Engineer: The target is a DUF6941 family protein from Enterococcus.

Target sequence: MYVNIFFAEGMENQQQGFAQRLSVINPFVAMRAPFIPTALSFTVGIVINGIKPNTSYDFDISITNKETGQEAFKQTINSFSIPEENMDNLTINFDLKNVPFENEGEYECVFSIGSYAKSESLFSQVHNPV

Starting binder: MRRRRRRRRRRRRRLLRNDDPGVRFLDLEYEYDEDGDLVAVFIYFERRGPDGRGGTLIKIEIQFSYSPEERERRRRERRRRRRRRRRRR

Backbone model:
Amino acid sequence: MYVNIFFAEGMENQQQGFAQRLSVINPFVAMRAPFIPTALSFTVGIVINGIKPNTSYDFDISITNKETGQEAFKQTINSFSIPEENMDNLTINFDLKNVPFENEGEYECVFSIGSYAKSESLFSQVHNPV
Amino acid sequence: MRRRRRRRRRRRRRLLRNDDPGVRFLDLEYEYDEDGDLVAVFIYFERRGPDGRGGTLIKIEIQFSYSPEERERRRRERRRRRRRRRRRR
């Protein structure tokens, strides 16, 4: 199973005739705000290859500050059923509004599907406009 | 130019479980293409803040990408079903 995790301001699926396209809007590794603590809005994108048809999976995602242990975000989806059709990729977009970030620094985003897990770093920073 | 209309349907909650007491289920939608194949699932939650004020809005979009071989296999199967129905009548 192959999993990629990325962060962006947004993602949209667009149908162009018979083709499906994923547009990624302003991808990033670090989010900047004039002050922290604050609430931030963003998208976590997951692209998965190796999903079995006619199989149920548990999905789990978390975003946790690596220094403080603050769990900024957590969501579980239990027993999600995959269609019987074979597929190339599964794309999961988590469009999140008002996620609380209590501290600056490195956050670990962990995505789990069944027994497989992948992590990716996300950073929160105070941006000084001067 | 807009793409061909896809049908979305609300489904009952019991197809998806959420055991987190801080999270409220809002809605569940399914999207099918013009061949009737499931191409997307949309799941909406709200996570409330610790004191009940504010909250995180969560939209989960799950997209299924089918190979050209799988799409062709399904078209052939639909044709076979139509032929069997005609032969019975």

Analyst: Every structure and outcome here is predicted, and none is measured.

Engineer: Tell me if K59→R/F64→D compromises binding.

Analyst: Yes, predicted binding is compromised. Both sit on the binder's fourth strand, which pairs with a target strand. R59 adds a salt bridge to target D95, but D64 gives up the ring's packing against target F80, P83, M87 and L90, and the pose shifts. A charge probably suits that hydrophobic patch poorly.

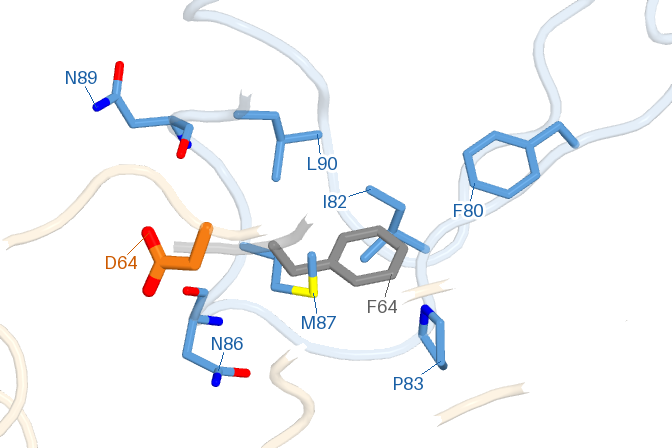
F64→D near target F80, P83, M87 and L90, with the old side chain gray, the new one orange and target residues blue. Only one of the repeated predictions is pictured each time, with dashes for its possible hydrogen bonds; the discussion ignores those that don't recur across predictions.

Engineer: Would R47→W/T56→V/Q63→T be considered affinity-maturing?

Analyst: No, it erodes predicted affinity. W47, on the third strand, trades a hydrogen bond to target K74's backbone for packing on A72 and F73. On the fourth, V56 and T63 lose hydrogen bonds to target N98 and Q20, though T63 gains one to N13. No single replacement can be blamed.

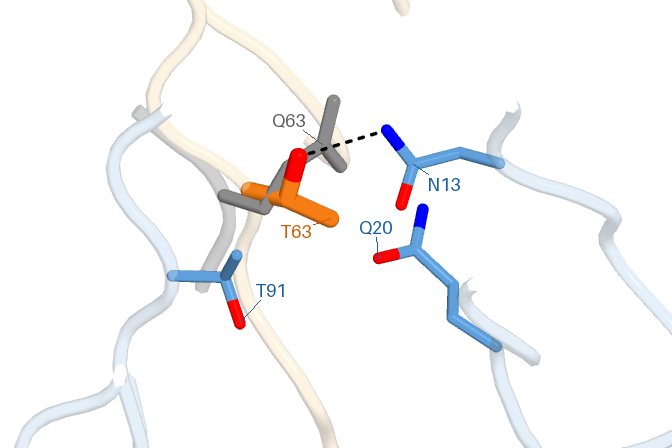
Q63→T beside target N13, Q20 and T91.

Engineer: Will R6→H/T56→S/S65→T let the binder engage more strongly?

Analyst: No, far less strongly in the prediction. Binder R6 has no lasting contact to lose, whereas T56 touches target F73 and N98, and S65 pairs with the backbone of D88 and N89. The variant cannot be placed reliably, so contacts cannot explain the drop.

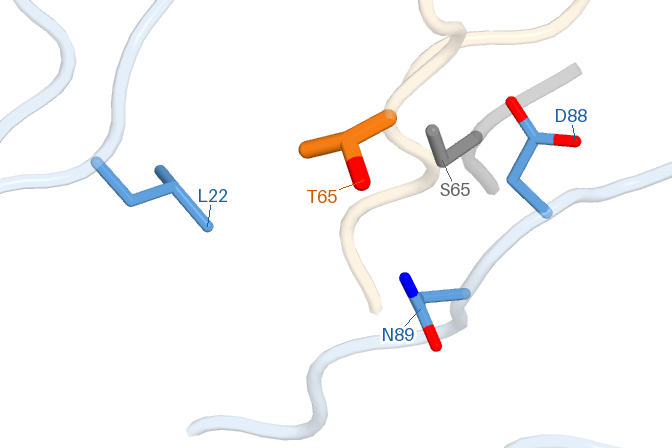
S65→T near target L22, D88 and N89.

Engineer: Can the R6→N/L57→Y/S65→L variant out-bind the baseline, our best design so far?

Analyst: No, it is predicted to fall short. N6 stays off the interface, and fourth-strand Y57 keeps leucine's contacts with target K97. L65 reaches target Q20 but loses the backbone pairing with D88 and N89, the likeliest cost.

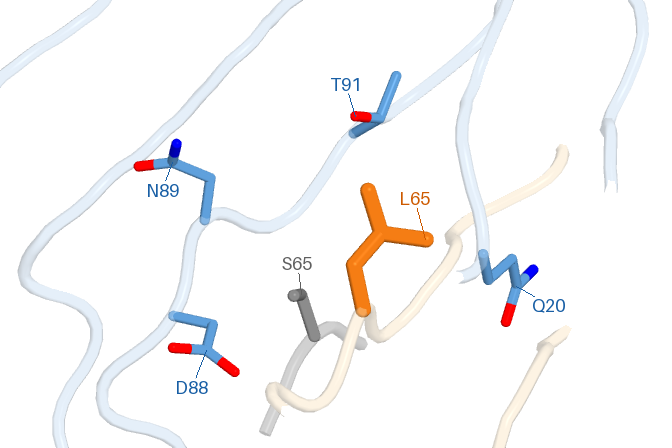
S65→L among target Q20, D88, N89 and T91.

Engineer: Tell me if L16→Q/F64→S compromises binding.

Analyst: Yes, modelled binding weakens. The binder's loop residue 16 moves from target I77 to N78. S64 only grazes the patch that phenylalanine fills, and the pose shifts again, suggesting that losing the ring matters even without an added charge.

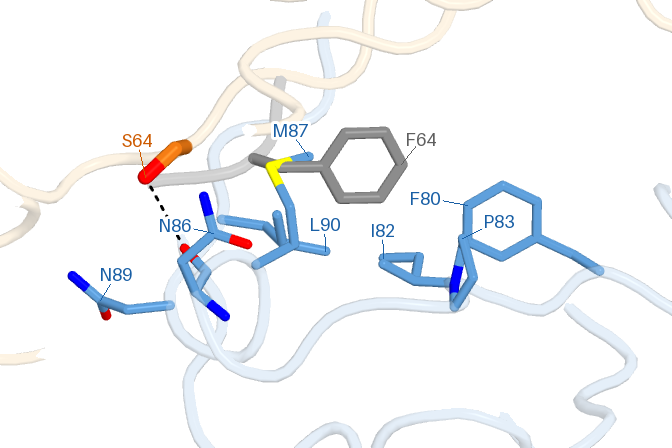
F64→S near target F80, P83, M87 and L90.

Engineer: Would I62→V/S65→I mature affinity?

Analyst: No, computed affinity falls. Fourth-strand V62 still rests on target F80, L90 and I92, while I65 loses the pairing with D88 and N89. A bulky hydrophobic side chain seems ill-suited to that polar spot, although the smaller valine may contribute.

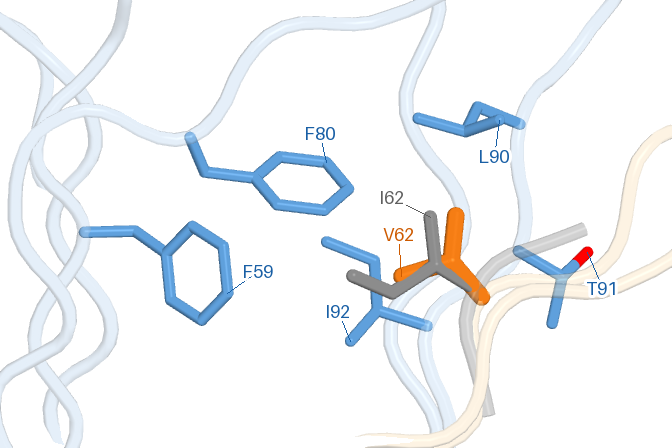
I62→V against target F80, L90 and I92.

Engineer: Will R47→I/L57→A/K59→L give stronger engagement?

Analyst: No, predicted engagement is much weaker. I47 cannot make arginine's hydrogen bond to target K74 and leans on Q75 instead. A57 loses both packing and backbone pairing with target K97. L59 stays paired with D95 but offers that acid no positive charge, and the pose moves.

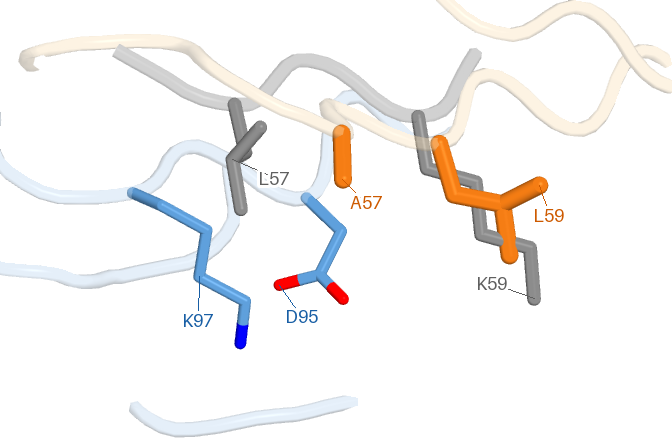
K59→L and L57→A opposite target D95 and K97.

Engineer: Can I58→L/E70→R out-bind the baseline?

Analyst: No, it falls short in the model. Fourth-strand L58 still contacts target F73 and L96, and R70, in the binder's helix, adds a hydrogen bond to target N86's backbone. These contacts don't account for the loss.

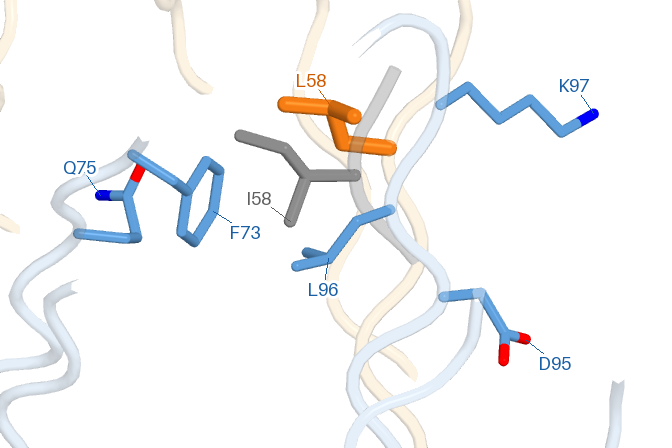
I58→L near target F73 and L96.

Engineer: Tell me if R3→N/G55→S compromises binding.

Analyst: It doesn't; it strengthens predicted binding, and this design becomes the baseline. Loop residue 3 still lies against target Q15, and residue 55, on the fourth strand, still only brushes K97 and N98. The contacts leave the gain unexplained.

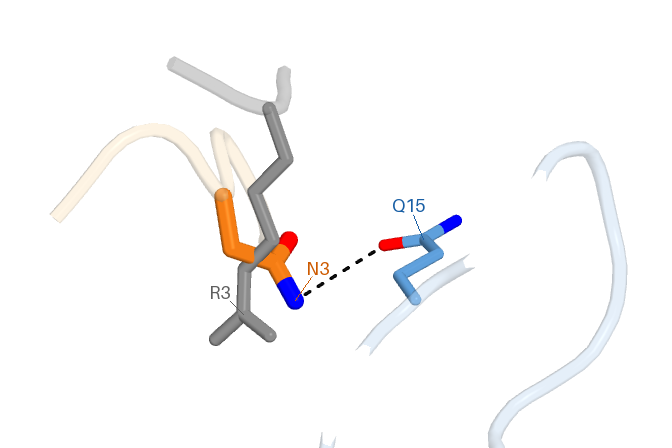
R3→N beside target Q15, with the old binder overlaid on the new pose.

Engineer: Would E61→R/S65→N count as affinity-maturing?

Analyst: Yes, it matures predicted affinity, and both replacements carry forward. Fourth-strand R61 stays paired with target N93, lies against N13 and removes a negative charge near D95, plausibly relieving repulsion. N65 settles against target N89, where a polar side chain may fit well. Neither is tested alone.

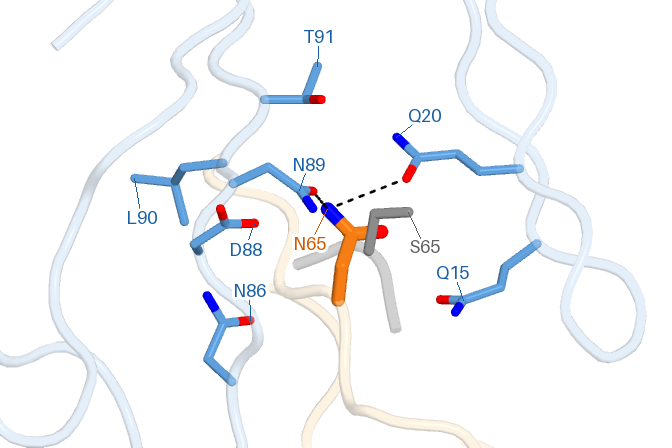
S65→N near target D88, N89 and T91.

Engineer: Will V39→A/K59→F make the binder engage more strongly?

Analyst: No, it is expected to engage far less strongly. Third-strand residue 39 loses only a glancing contact with target Q15. F59 keeps the backbone pairing but puts a nonpolar ring against acidic target D95. As with leucine, losing lysine's charge may hurt.

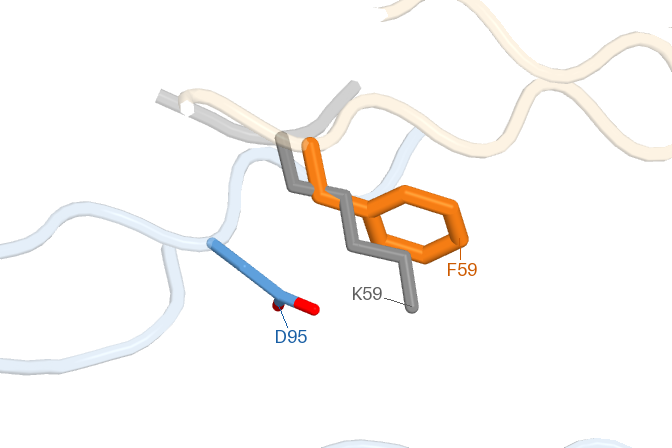
K59→F beside target D95.

Engineer: Can L15→E/S67→T out-bind the baseline?

Analyst: No, the prediction is a tie, so the baseline stays. Loop residue 15 has no persistent contact either way. Just past the fourth strand, serine only skims target M87, while T67 pairs with N86's backbone and contacts M87 and D88. Extra contacts don't guarantee a gain.

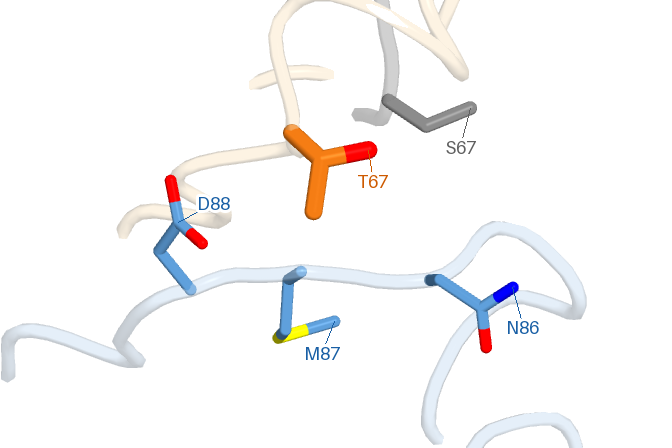
S67→T beside target N86, M87 and D88.

Engineer: Tell me if G22→N/G49→L/S67→T compromises binding.

Analyst: It doesn't; predicted binding improves, and all three loop replacements join the baseline. N22 stays clear of the target, and T67 repeats its contacts. L49 supplies a hydrophobic side chain that meets target P100, and binder R53 gains a salt bridge to E102. Since T67 also appears in a tie, L49 is a plausible contributor, though it isn't isolated.

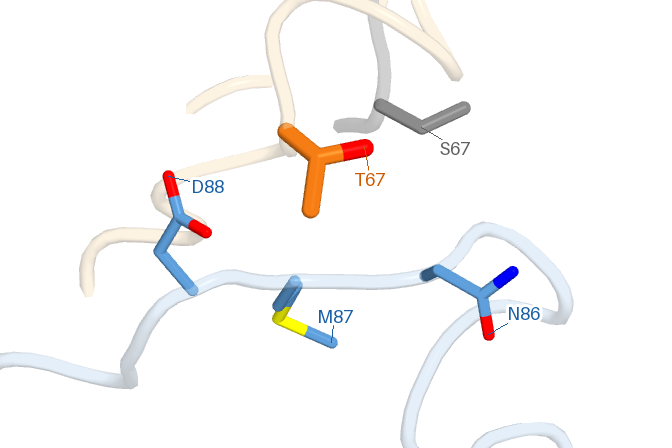
S67→T with target N86, M87 and D88.

Engineer: Would R8→F/V39→I be affinity-maturing?

Analyst: No, predicted affinity stays about flat, and neither is kept. First-strand residue 8 is off the interface, and residue 39 only grazes target Q20 as either valine or isoleucine.

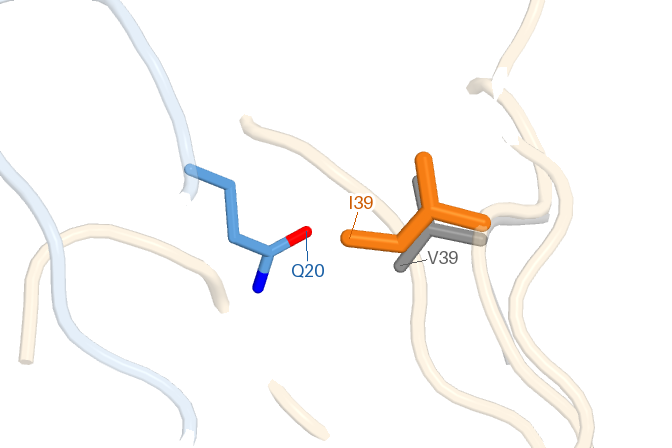
V39→I near target Q20.

Engineer: Will R17→E/F45→L strengthen engagement?

Analyst: No, modelled engagement is about as strong, leaving the baseline unchanged. Loop residue 17 hardly reaches target N78 with either charge. Third-strand L45 lies on target Q75 as phenylalanine does, so a ring seems unnecessary there.

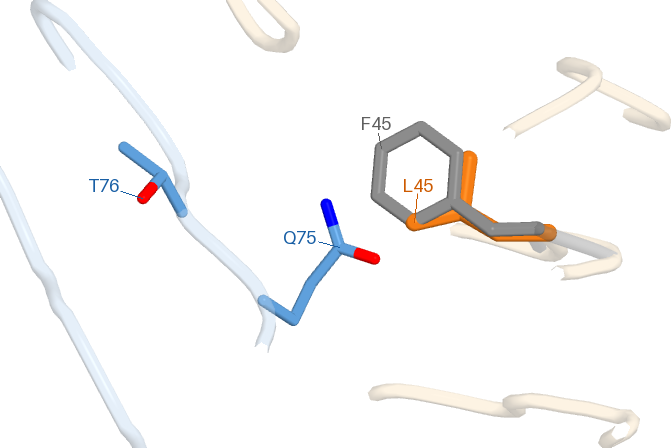
F45→L near target Q75 and T76.

Engineer: Can L15→E/R61→K out-bind the baseline?

Analyst: No, it is predicted to tie and isn't adopted. E15 drops faint contacts with target N78 and S79. K61 loses the hydrogen bond that baseline arginine makes to target N13 but keeps the pairing with N93. Positive charge may matter more than that bond.

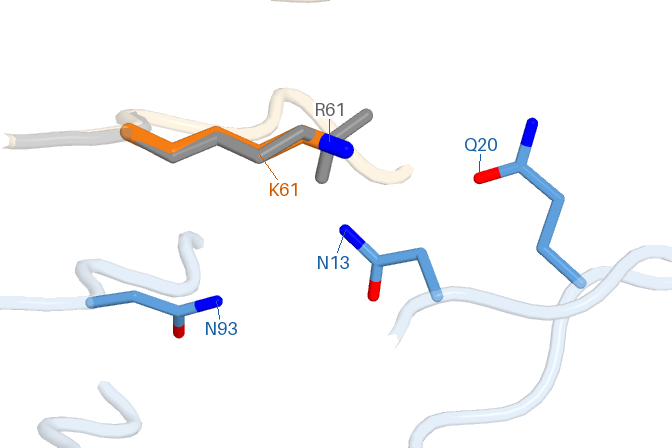
R61→K near target N13, Q20 and N93.

Engineer: Tell me if L15→E/T56→I/R88→D compromises binding.

Analyst: No, predicted binding is intact but no better, so the baseline holds. Binder E15 and helix residue 88 make no lasting contact. I56 exchanges a hydrogen bond to target N98's backbone for hydrophobic packing on F73, V99 and P100, apparently an even trade.

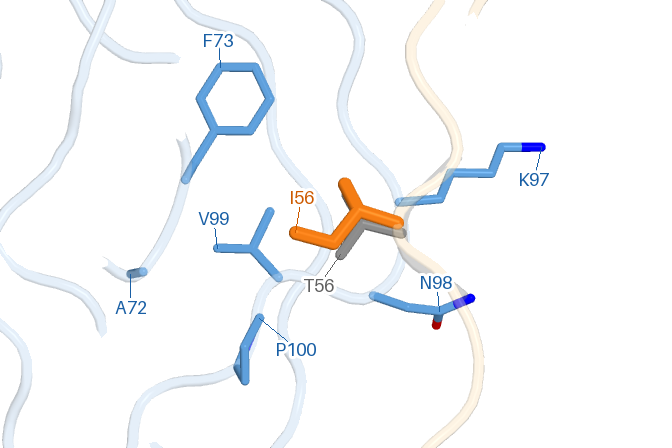
T56→I among target F73, N98, V99 and P100.

Engineer: Would N18→D/R61→F/R74→V mature affinity?

Analyst: No, it erodes computed affinity. Loop residue 18 remains marginal near target Q75. F61 lies on target N13 and N93 but has neither the charge nor the hydrogen bond to N13. Helix residue V74 loses the salt bridge to target E85, and binder N65 loses bonds to D88 and N89. The lost positive charges are plausible causes.

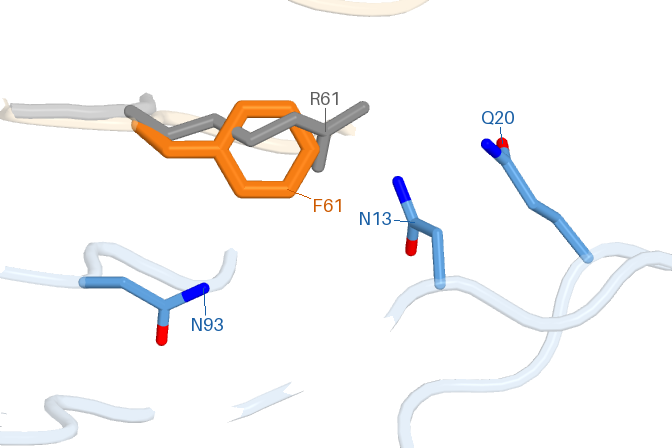
R61→F near target N13, Q20 and N93.

Engineer: Will L49→V/F64→Y let the binder engage more strongly?

Analyst: No, far less strongly, the model predicts. The shorter V49 no longer reaches target P100. Y64 occupies phenylalanine's patch, but binder N65, Y66 and T67 lose contacts with target N89, E85 and N86. The added hydroxyl may disturb that stretch, though the two effects can't be separated.

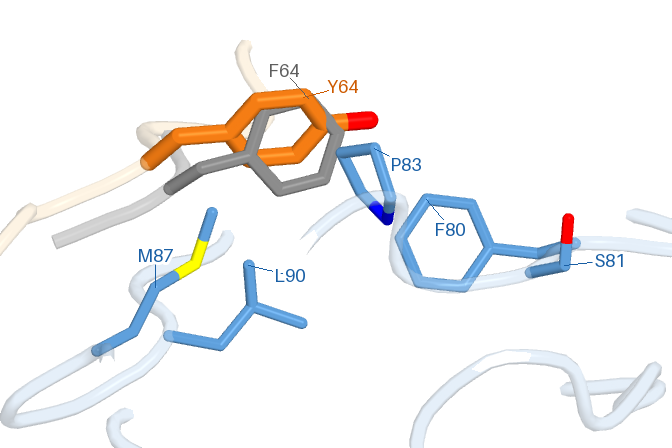
F64→Y against target F80, P83, M87 and L90.

Engineer: Which design is best overall?

Analyst: The one carrying R3→N/G22→N/G49→L/G55→S/E61→R/S65→N/S67→T. It is predicted to bind far better than the start, with a confidently modelled interface.

Final binder: MRNRRRRRRRRRRRLLRNDDPNVRFLDLEYEYDEDGDLVAVFIYFERRLPDGRGSTLIKIRIQFNYTPEERERRRRERRRRRRRRRRRR

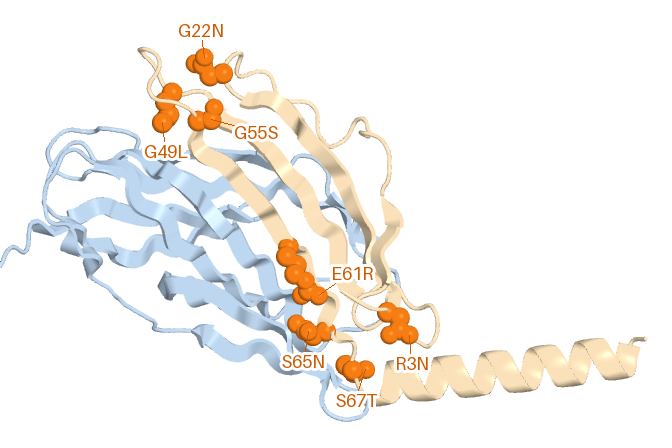
The final complex, target pale blue and binder pale orange, with side chains that differ from the start as orange spheres.

Engineer: What does this target want from a binder?

Analyst: The predictions favor a binder strand, residues 57 to 65, paired with the target's backbone from K97 to D88. Hydrophobic side chains line one face: I58 on target F73 and L96, I60 on I77 and F94, I62 on F59, F80, L90 and I92, and F64 on F80, P83, M87 and L90.

On the other face, they favor lysine at binder 59 opposite target D95, arginine or lysine at 61, and asparagine at 65. At the edges, the best design places L49 on target P100, R47 by K74's backbone, and R53 and R74 against the acids E102 and E85. Binder 45 tolerates leucine, and 56 isoleucine.

The predictions argue against replacing F64, even with tyrosine, against nonpolar residues at 59 or 61, and against branched aliphatic residues or threonine at 65. Because replacements always come in groups, these preferences remain inferences.